A binder for this site on a bacterial Pleckstrin homology domain-containing protein faces two kinds of chemistry side by side: exposed aromatic rings, which water solvates poorly, and charged groups, which are costly to remove from water without a partner.

Target sequence: MADVIYDNKSQLEQVQSGLLEGETIIAVYDAIGVGTGFLGLTTRRIILQDKSFVGKKFAITSIPYSKVSSVSVVSNKSWAGQFFSSGEIAITVGQHVYEVEFRGSDKAHHAHNLILSLAS

Starting minibinder, 67 residues: SEEIIEMPARYFRELRRDLPRRIRMLREEGAEVEVLEFGPYRIILRVIYEEDGVTRVENVILRVKPN

The predicted pose of the binder on its target:
Amino acid sequence: MADVIYDNKSQLEQVQSGLLEGETIIAVYDAIGVGTGFLGLTTRRIILQDKSFVGKKFAITSIPYSKVSSVSVVSNKSWAGQFFSSGEIAITVGQHVYEVEFRGSDKAHHAHNLILSLAS
Amino acid sequence: SEEIIEMPARYFRELRRDLPRRIRMLREEGAEVEVLEFGPYRIILRVIYEEDGVTRVENVILRVKPN
């Protein structure tokens, strides 16, 4: 099977269990910060887990690429500084903005470029 | 020049543990990297690299956000 990019195998398995017929996972990135779980990127959609709820509750939001209004990288780090920082993207869907912070600017850049490619 | 990057404590601990790999990546890209300070709450790096034919010298200060 093709290798899939992931930070956390449990998160990968969670995304795998909910795939649609013919849908392939490209990446599952662990998201940093209180209340944020992961961002999954498949051939069809963005899958966002939000763990900001009280207790063990969480939300899974599926965003088809066709519904993405814009995606931007949120960073003012220098070339050198990016090697020592997280990376963040903002995904706009209608009136809502989803901000996701990754465990590296390379992951944020990959997610940004992939979403842009698939949403256009 | 200086660039200050502040982060939550848990994040700093993760970065601190991963620092050798990140420095290695920078050196493989052609940069010179010197560790000026390596502490539990702050790390200071001097990075010397070329950008569009111009030599850049930066002090990158990584630290835990103040309360």
């Amino acid at each position: 099977m093709a290798d899939v990019i992931y930070d956390n195998k449990s998160q990968l398995e969670q995304v795998q269990s909910g795939l649609l017929e013919g849908e392939t996972i490209i990446a599952v990135y662990d998201a940093i910060g209180v209340g944020t779980g992961f961002l999954g990127l498949t051939t069809r959609r963005i899958i966002l887990q939000d763990k900001s709820f009280v207790g063990k509750k969480f939300a899974i939001t599926s965003i088809p690429y066709s519904k993405v209004s814009s995606v931007s990288v949120v960073s003012n780090k220098s070339w050198a500084g990016q090697f020592f920082s997280s990376g963040e993207i903002a995904i706009t869907v209608g009136q809502h903005v989803y901000e996701v912070e990754f465990r590296g600017s390379d992951k944020a850049h990959h997610a940004h470029n992939l979403i842009l490619s698939l949403a256009s | 020049s200086e660039e200050i990057i502040e982060m939550p404590a848990r994040y700093f601990r993760e970065l601190r543990r991963d620092l050798p790999r990140r420095i290695r990546m920078l050196r493989e890209e052609g940069a010179e990297v010197e560790v000026l300070e390596f502490g539990p709450y702050r790390i200071i790096l001097r990075v010397i690299y070329e950008e569009d034919g111009v030599t850049r010298v930066e002090n990158v200060i990584l630290r835990v956000k103040p309360n």

The target's aromatic residues W79, F83 and F84 lie on a helical segment, while its charged residues D30, E101 and R103 lie on strands and a loop. Each candidate carries mutations in the binder and is compared with the template, the best design up to that point. All structures are computed rather than measured, as is every judgment of whether a mutation helps, hurts or leaves binding unchanged.

## Candidate 1: L15V

L15 lies in helix 1 of the binder. Its contacts are unknown, because the starting design cannot be placed reliably on the target. The mutation to valine is predicted to strengthen binding, and this candidate becomes the template. V15 grazes target F84. With so little direct contact, the benefit may come from a smaller side chain letting the surrounding residues settle around the ring.

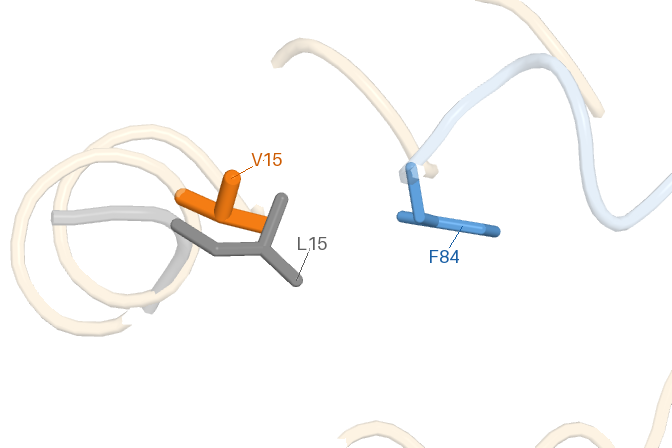
L15V beside target F84, with the old side chain in gray, the new one in orange and the target in blue. Throughout, dashed lines are the polar contacts of just the one model drawn; the description keeps to bonds found in a majority of the models.

## Candidate 2: E14D

E14, in helix 1, rests against target R103 and forms a salt bridge with it. Shortening it to aspartate is predicted to weaken binding, so the template is retained. The variant has no well-defined position on the target. Since the charge is preserved, glutamate's extra methylene probably matters, giving a better approach to the arginine.

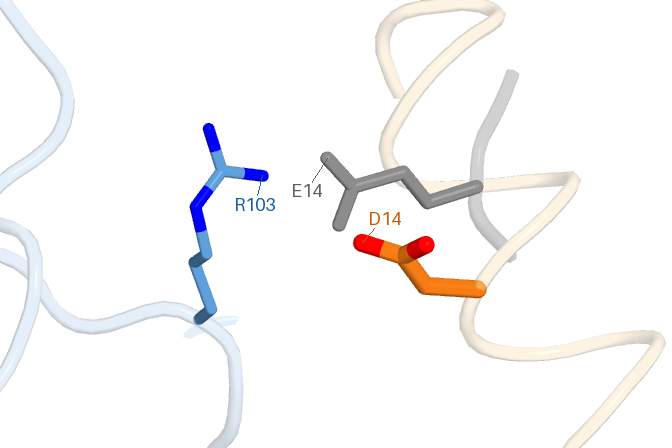
E14D with target R103.

## Candidate 3: L26W

L26, further along helix 1, lies against target W79, A80, F83 and F84. With tryptophan here, predicted binding is much weaker, and the mutation is dropped. No dependable model of the complex emerges. The indole is likely too large for a space that leucine already fills, however well it suits the aromatic surroundings chemically.

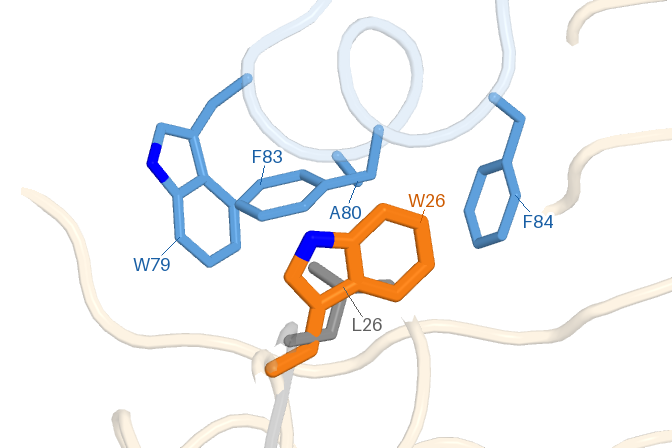
L26W overlaid on the template's pose, with target W79, A80, F83 and F84.

## Candidate 4: M7Q and V60R

M7 in strand 1 lightly contacts target F84, and V60 in strand 4 brushes target A80 and F84. Together, M7Q and V60R are predicted to be strongly deleterious, and neither is kept. The binder's placement becomes uncertain. Both mutations bring polar groups toward a nonpolar surface, a plausible cost, but their effects cannot be separated.

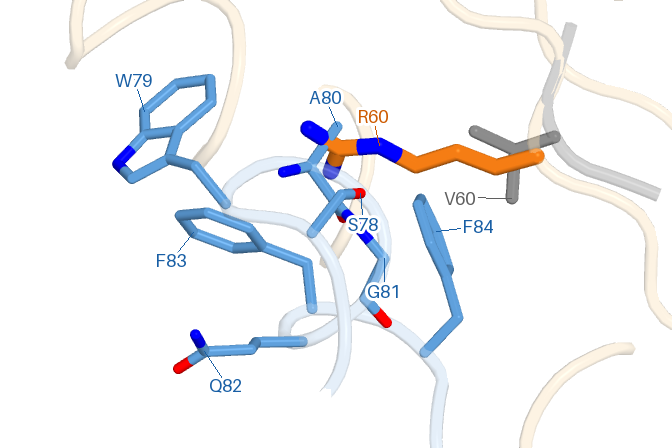
V60R overlaid on the template's pose, with target residues S78 through F84.

## Candidate 5: E14D and L45Y

This candidate pairs E14D, at the salt bridge to target R103, with L45Y in strand 3, where leucine sits against target F84. The pair is expected to hurt binding severely and is set aside. Its contacts cannot be assigned. The loss exceeds that for E14D alone, suggesting that tyrosine adds a penalty, perhaps by crowding the target's ring.

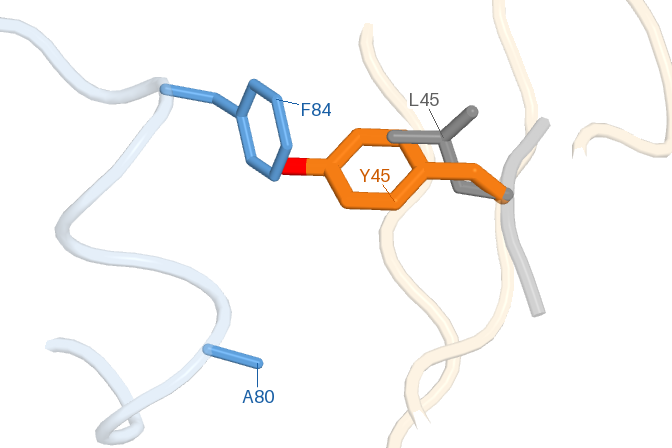
L45Y superimposed on the template's pose, with target A80 and F84.

## Candidate 6: E3S

E3, in strand 1, lies against target S78 and hydrogen-bonds to both its backbone and its side chain. Serine is predicted to improve binding, and E3S enters the template. S3 keeps a hydrogen bond to target S78 but gives up the backbone bond and the packing, and binder I5 loses contact with target K77. These changes do not explain the gain, although a small neutral group may be cheaper to desolvate than a carboxylate.

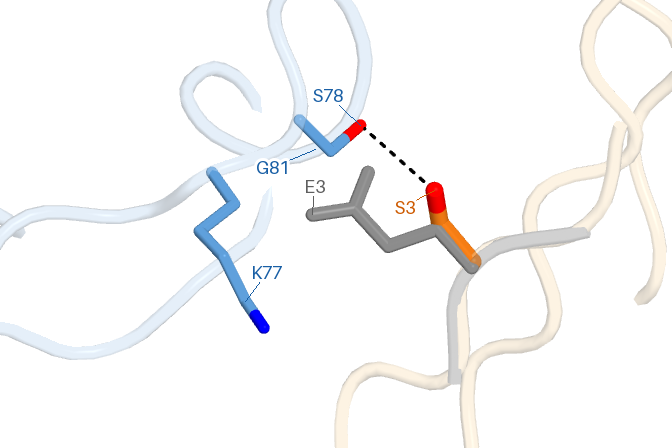
E3S with target K77, S78 and G81.

## Candidate 7: L19I

L19, in helix 1, presses against target F84. Its isomer isoleucine is predicted to impair binding, so leucine stays. I19 still meets the ring. Elsewhere, binder E58 gains a hydrogen bond to the backbone of target A80, while binder E14 loses its packing against target R103. Branching closer to the backbone may alter how the helix sits.

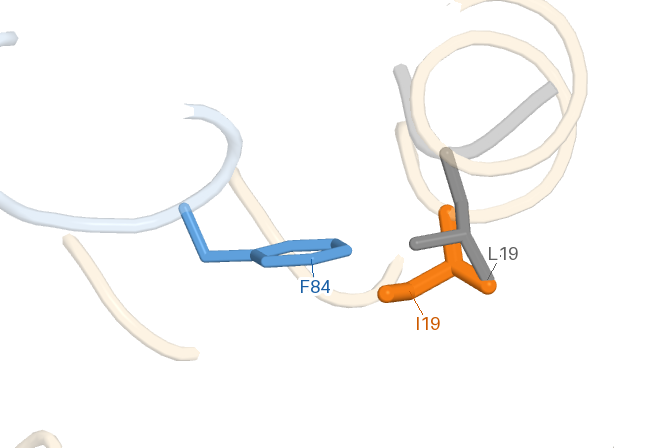
L19I beside target F84.

## Candidate 8: M7G

M7G removes the strand 1 side chain that makes glancing contact with target F84. Predicted binding is far weaker, and the template stands. The variant cannot be positioned with confidence. So slight a contact hardly accounts for the loss; methionine may instead support the binder's own fold, and glycine tends to destabilize strands.

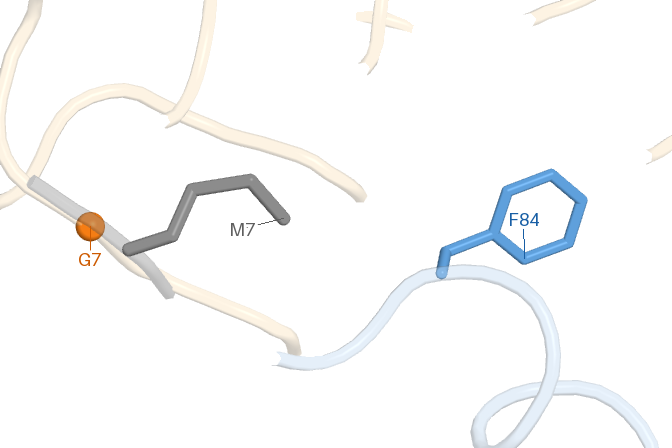
M7G overlaid on the template's pose, with target F84.

## Candidate 9: L26M and K65R

L26 in helix 1 contacts target W79, A80, F83 and F84, while K65, in a loop near the C terminus, forms a salt bridge with target E101. The combination of L26M and K65R is predicted to be beneficial, and both pass into the template.

M26 keeps the aromatic contacts but leaves target A80, and R65 preserves the salt bridge. Binder I5 shifts from target G81 to target A80 and F84, and binder V47 now meets target W79. Packing is lost between binder E14 and target R103, and between binder E29 and target W79. Flexible methionine may let the nonpolar surfaces fit more closely, and arginine may pair better with the carboxylate, but neither mutation can be credited alone.

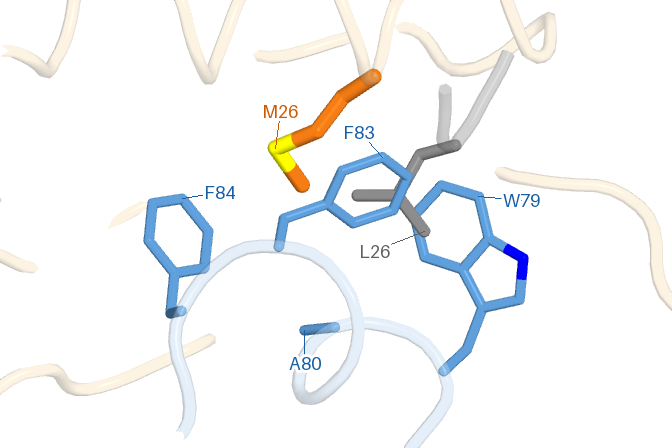
L26M among target W79, A80, F83 and F84.

## Candidate 10: L19V

L19V shortens a helix 1 side chain that rests on target F84. It is predicted to weaken binding greatly and is not adopted. V19 makes no persistent contact with the target. Several contacts revert to their earlier arrangement: binder E14, M26 and E29 again pack against target R103, A80 and W79, respectively, and binder I5 leaves target A80. Taken with L19I, this suggests that both the reach and the shape of leucine matter.

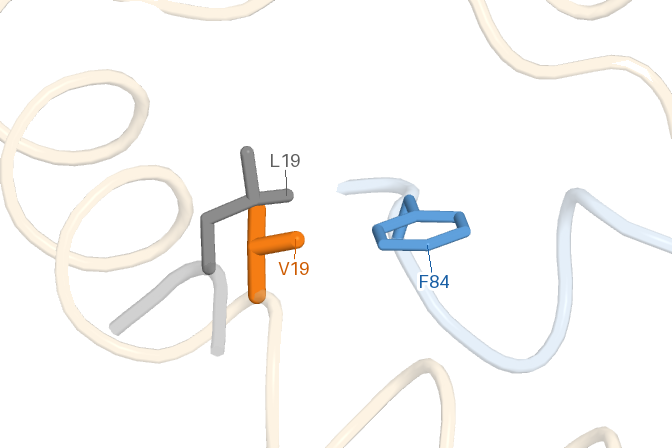
L19V beside target F84.

## Candidate 11: E14L and M26H

In helix 1, E14 pairs with target R103, and M26 lies among target W79, F83 and F84. Introducing E14L and M26H together is expected to hurt binding badly, leaving the template unchanged. No reliable bound arrangement is found. Leucine cannot form the salt bridge and histidine puts a polar ring into a nonpolar cluster, so either or both could be responsible.

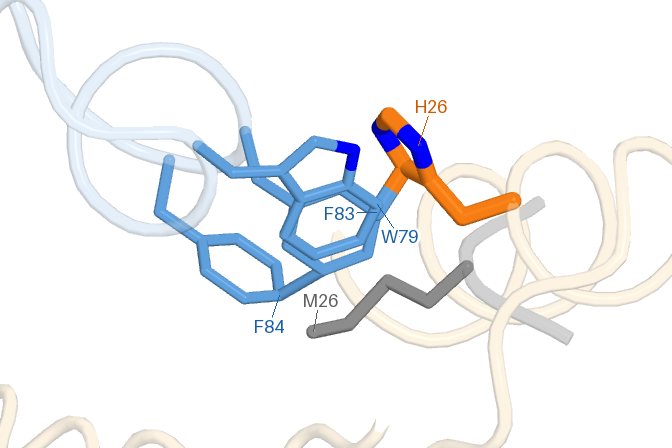
M26H with target W79, F83 and F84.

## Candidate 12: E58I

E58, in strand 4, only skims target S78. Isoleucine is predicted to be neutral, and the template keeps glutamate. I58 has no lasting target contact, although nearby binder V60 now packs against target F84. That an acid and a hydrocarbon serve about equally suggests a peripheral position.

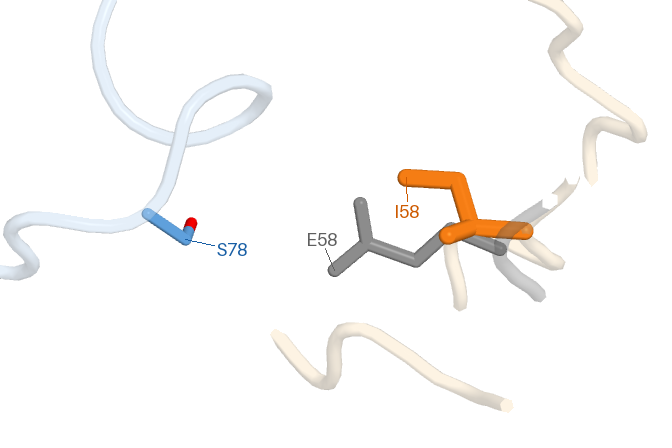
E58I with target S78.

## Candidate 13: V15Y

In the current template, V15 of helix 1 sits directly against target F84. Tyrosine is predicted to be highly deleterious, so valine remains. The variant lacks a well-defined binding mode. Valine is favored over both leucine and tyrosine, which points to limited room beside the target's ring.

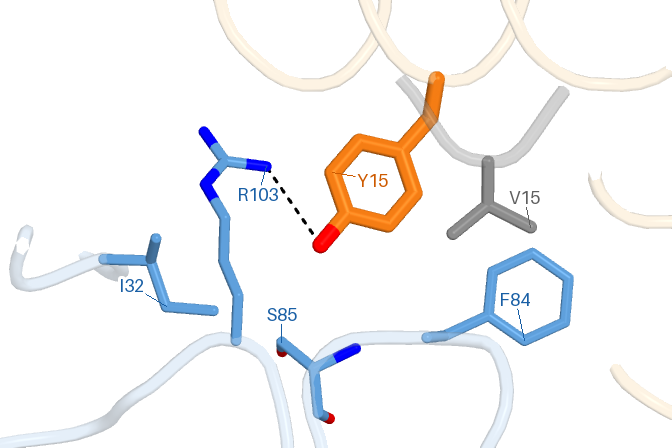
V15Y with target I32, F84, S85 and R103.

## Candidate 14: R65E

R65E reverses the charge of the loop residue that pairs with target E101. Predicted binding is much weaker, and arginine is retained. E65 lies close to the carboxylate of target E101, so repulsion in place of attraction is the likely cause. New packing between binder R10 and target I32 evidently does not compensate.

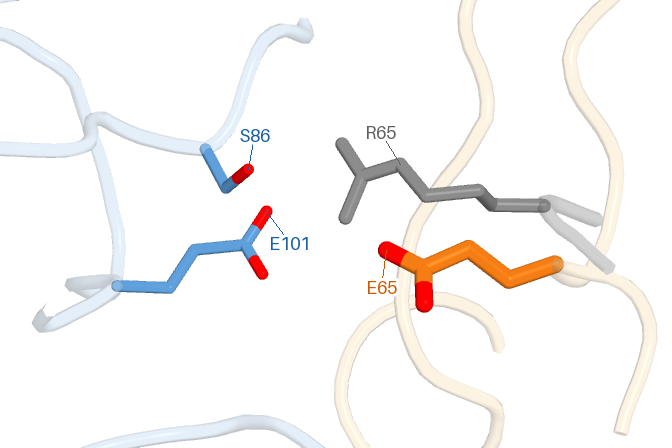
R65E with target S86 and E101.

## Candidate 15: Y49F

Y49, in strand 3, leans on target W79. Removing its hydroxyl is predicted to leave binding essentially unchanged, and the template keeps tyrosine. F49 makes the same contact, implying that the ring supplies the interaction and the hydroxyl adds little.

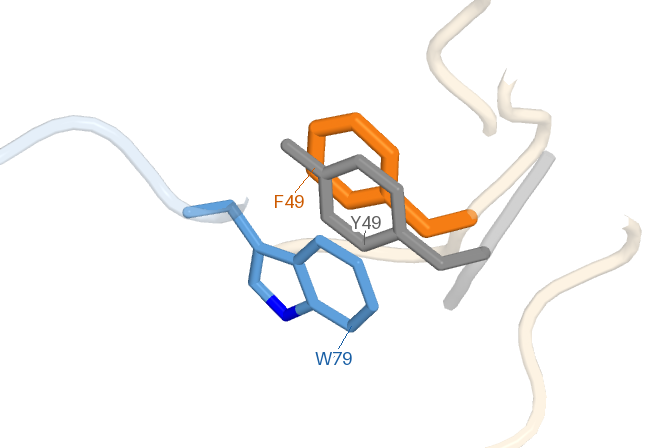
Y49F beside target W79.

## Candidate 16: I4T and E14D

I4 in strand 1 has marginal contact with target N76, and E14 in helix 1 forms the salt bridge to target R103. I4T and E14D together are predicted to impair binding and are not carried forward. T4 still grazes target N76, D14 retains the salt bridge, and binder R10 gains contact with target I32, so the contacts offer no clear explanation. A poorer bridge geometry with aspartate would agree with candidate 2, but I4T may also contribute.

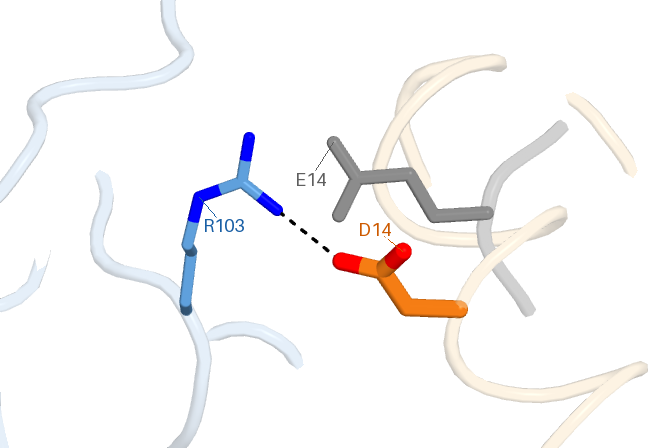
E14D in the double mutant, with target R103.

## Candidate 17: S3K and Y11E

S3 in strand 1 now only brushes target S78, whereas Y11 in helix 1 lies across target I32, S86 and R103. The combination of S3K and Y11E is predicted to weaken binding sharply and is discarded. The complex is too uncertain for contacts to be read. Losing the tyrosine's broad packing surface is a plausible cause, though a long, charged lysine at position 3 could also be costly.

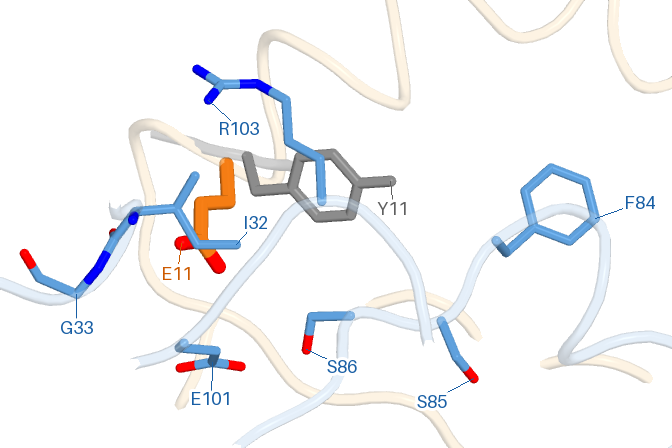
Y11E superimposed on the template's pose, with target residues including I32, S86, E101 and R103.

## Candidate 18: E14Y

E14Y exchanges the helix 1 partner of target R103 for a neutral aromatic residue. It is expected to hurt binding substantially, and glutamate stays. Y14 finds no stable contact with the target; binder R10 gains packing against target I32, and binder I5 loses it against target S85. Tyrosine can stack on arginine in principle, but here it appears to offer nothing in return for the salt bridge.

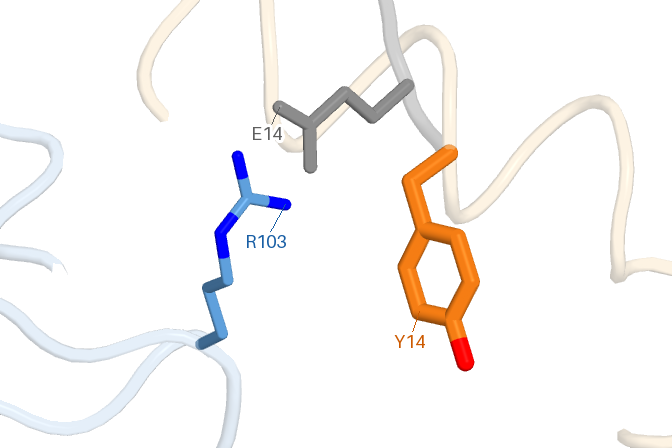
E14Y with target R103.

## Candidate 19: R65V

R65V puts a short nonpolar side chain in place of the loop arginine that bridges to target E101. Predicted binding is far weaker, and the template is kept. The variant has no trustworthy placement on the target. Read alongside R65E, this suggests that avoiding repulsion is not enough and that the position needs a positive partner for the target's carboxylate.

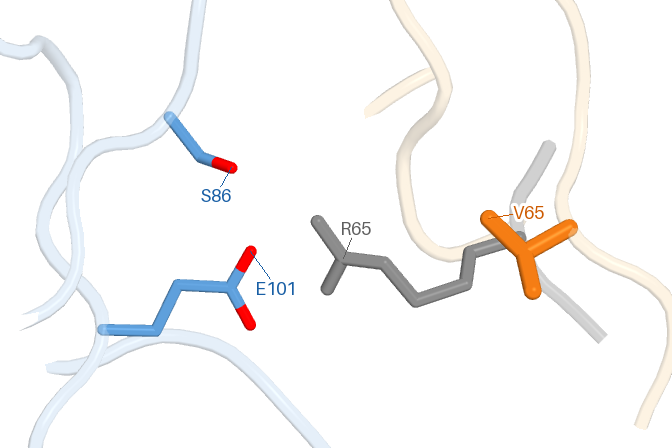
R65V with target S86 and E101.

## The resulting design and the target's preferences

The best design of the series is candidate 9, which carries E3S, L15V, L26M and K65R. Its predicted binding is much stronger than that of the starting design, and its interface is modelled with confidence.

Final sequence: SESIIEMPARYFREVRRDLPRRIRMMREEGAEVEVLEFGPYRIILRVIYEEDGVTRVENVILRVRPN

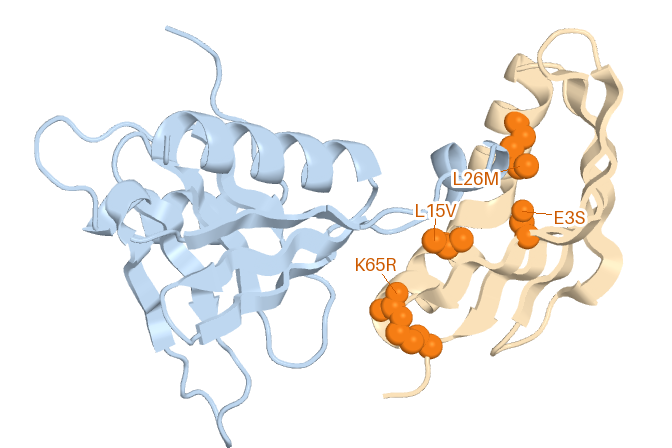
The final complex, with the target in pale blue, the binder in pale orange and the side chains that differ from the start as orange spheres.

The predictions favor a closely fitted nonpolar surface around the target's aromatic helix. Binder I5, V15, L19, M26, L45 and L62 surround target F84. Binder M25, M26 and E29 cover target F83, whose backbone accepts a hydrogen bond from binder R22, and binder M26, A31, V47 and Y49 meet target W79. Shape appears to count as well as hydrophobicity: the preferred residues are a small valine at 15, leucine rather than a β-branched residue at 19, and methionine or leucine rather than tryptophan at 26. Either tyrosine or phenylalanine serves at 49.

Beside this patch, the predictions favor long, complementary charged side chains, with glutamate at 14 for target R103 and a basic residue at 65 for target E101. In the model, binder R10 also pairs with target D30, and binder Y11 spans target I32, S86 and R103, though neither is tested alone. At the rim, serine is preferred to glutamate at binder position 3, and position 58 tolerates isoleucine. The changes to avoid in the binder are large rings at 15 and 26 and probably 45, glycine at 7, a shortened or missing acid at 14, and loss or reversal of the positive charge at 65. New polar groups facing the aromatic patch also look unfavorable, although that evidence comes only from paired mutations.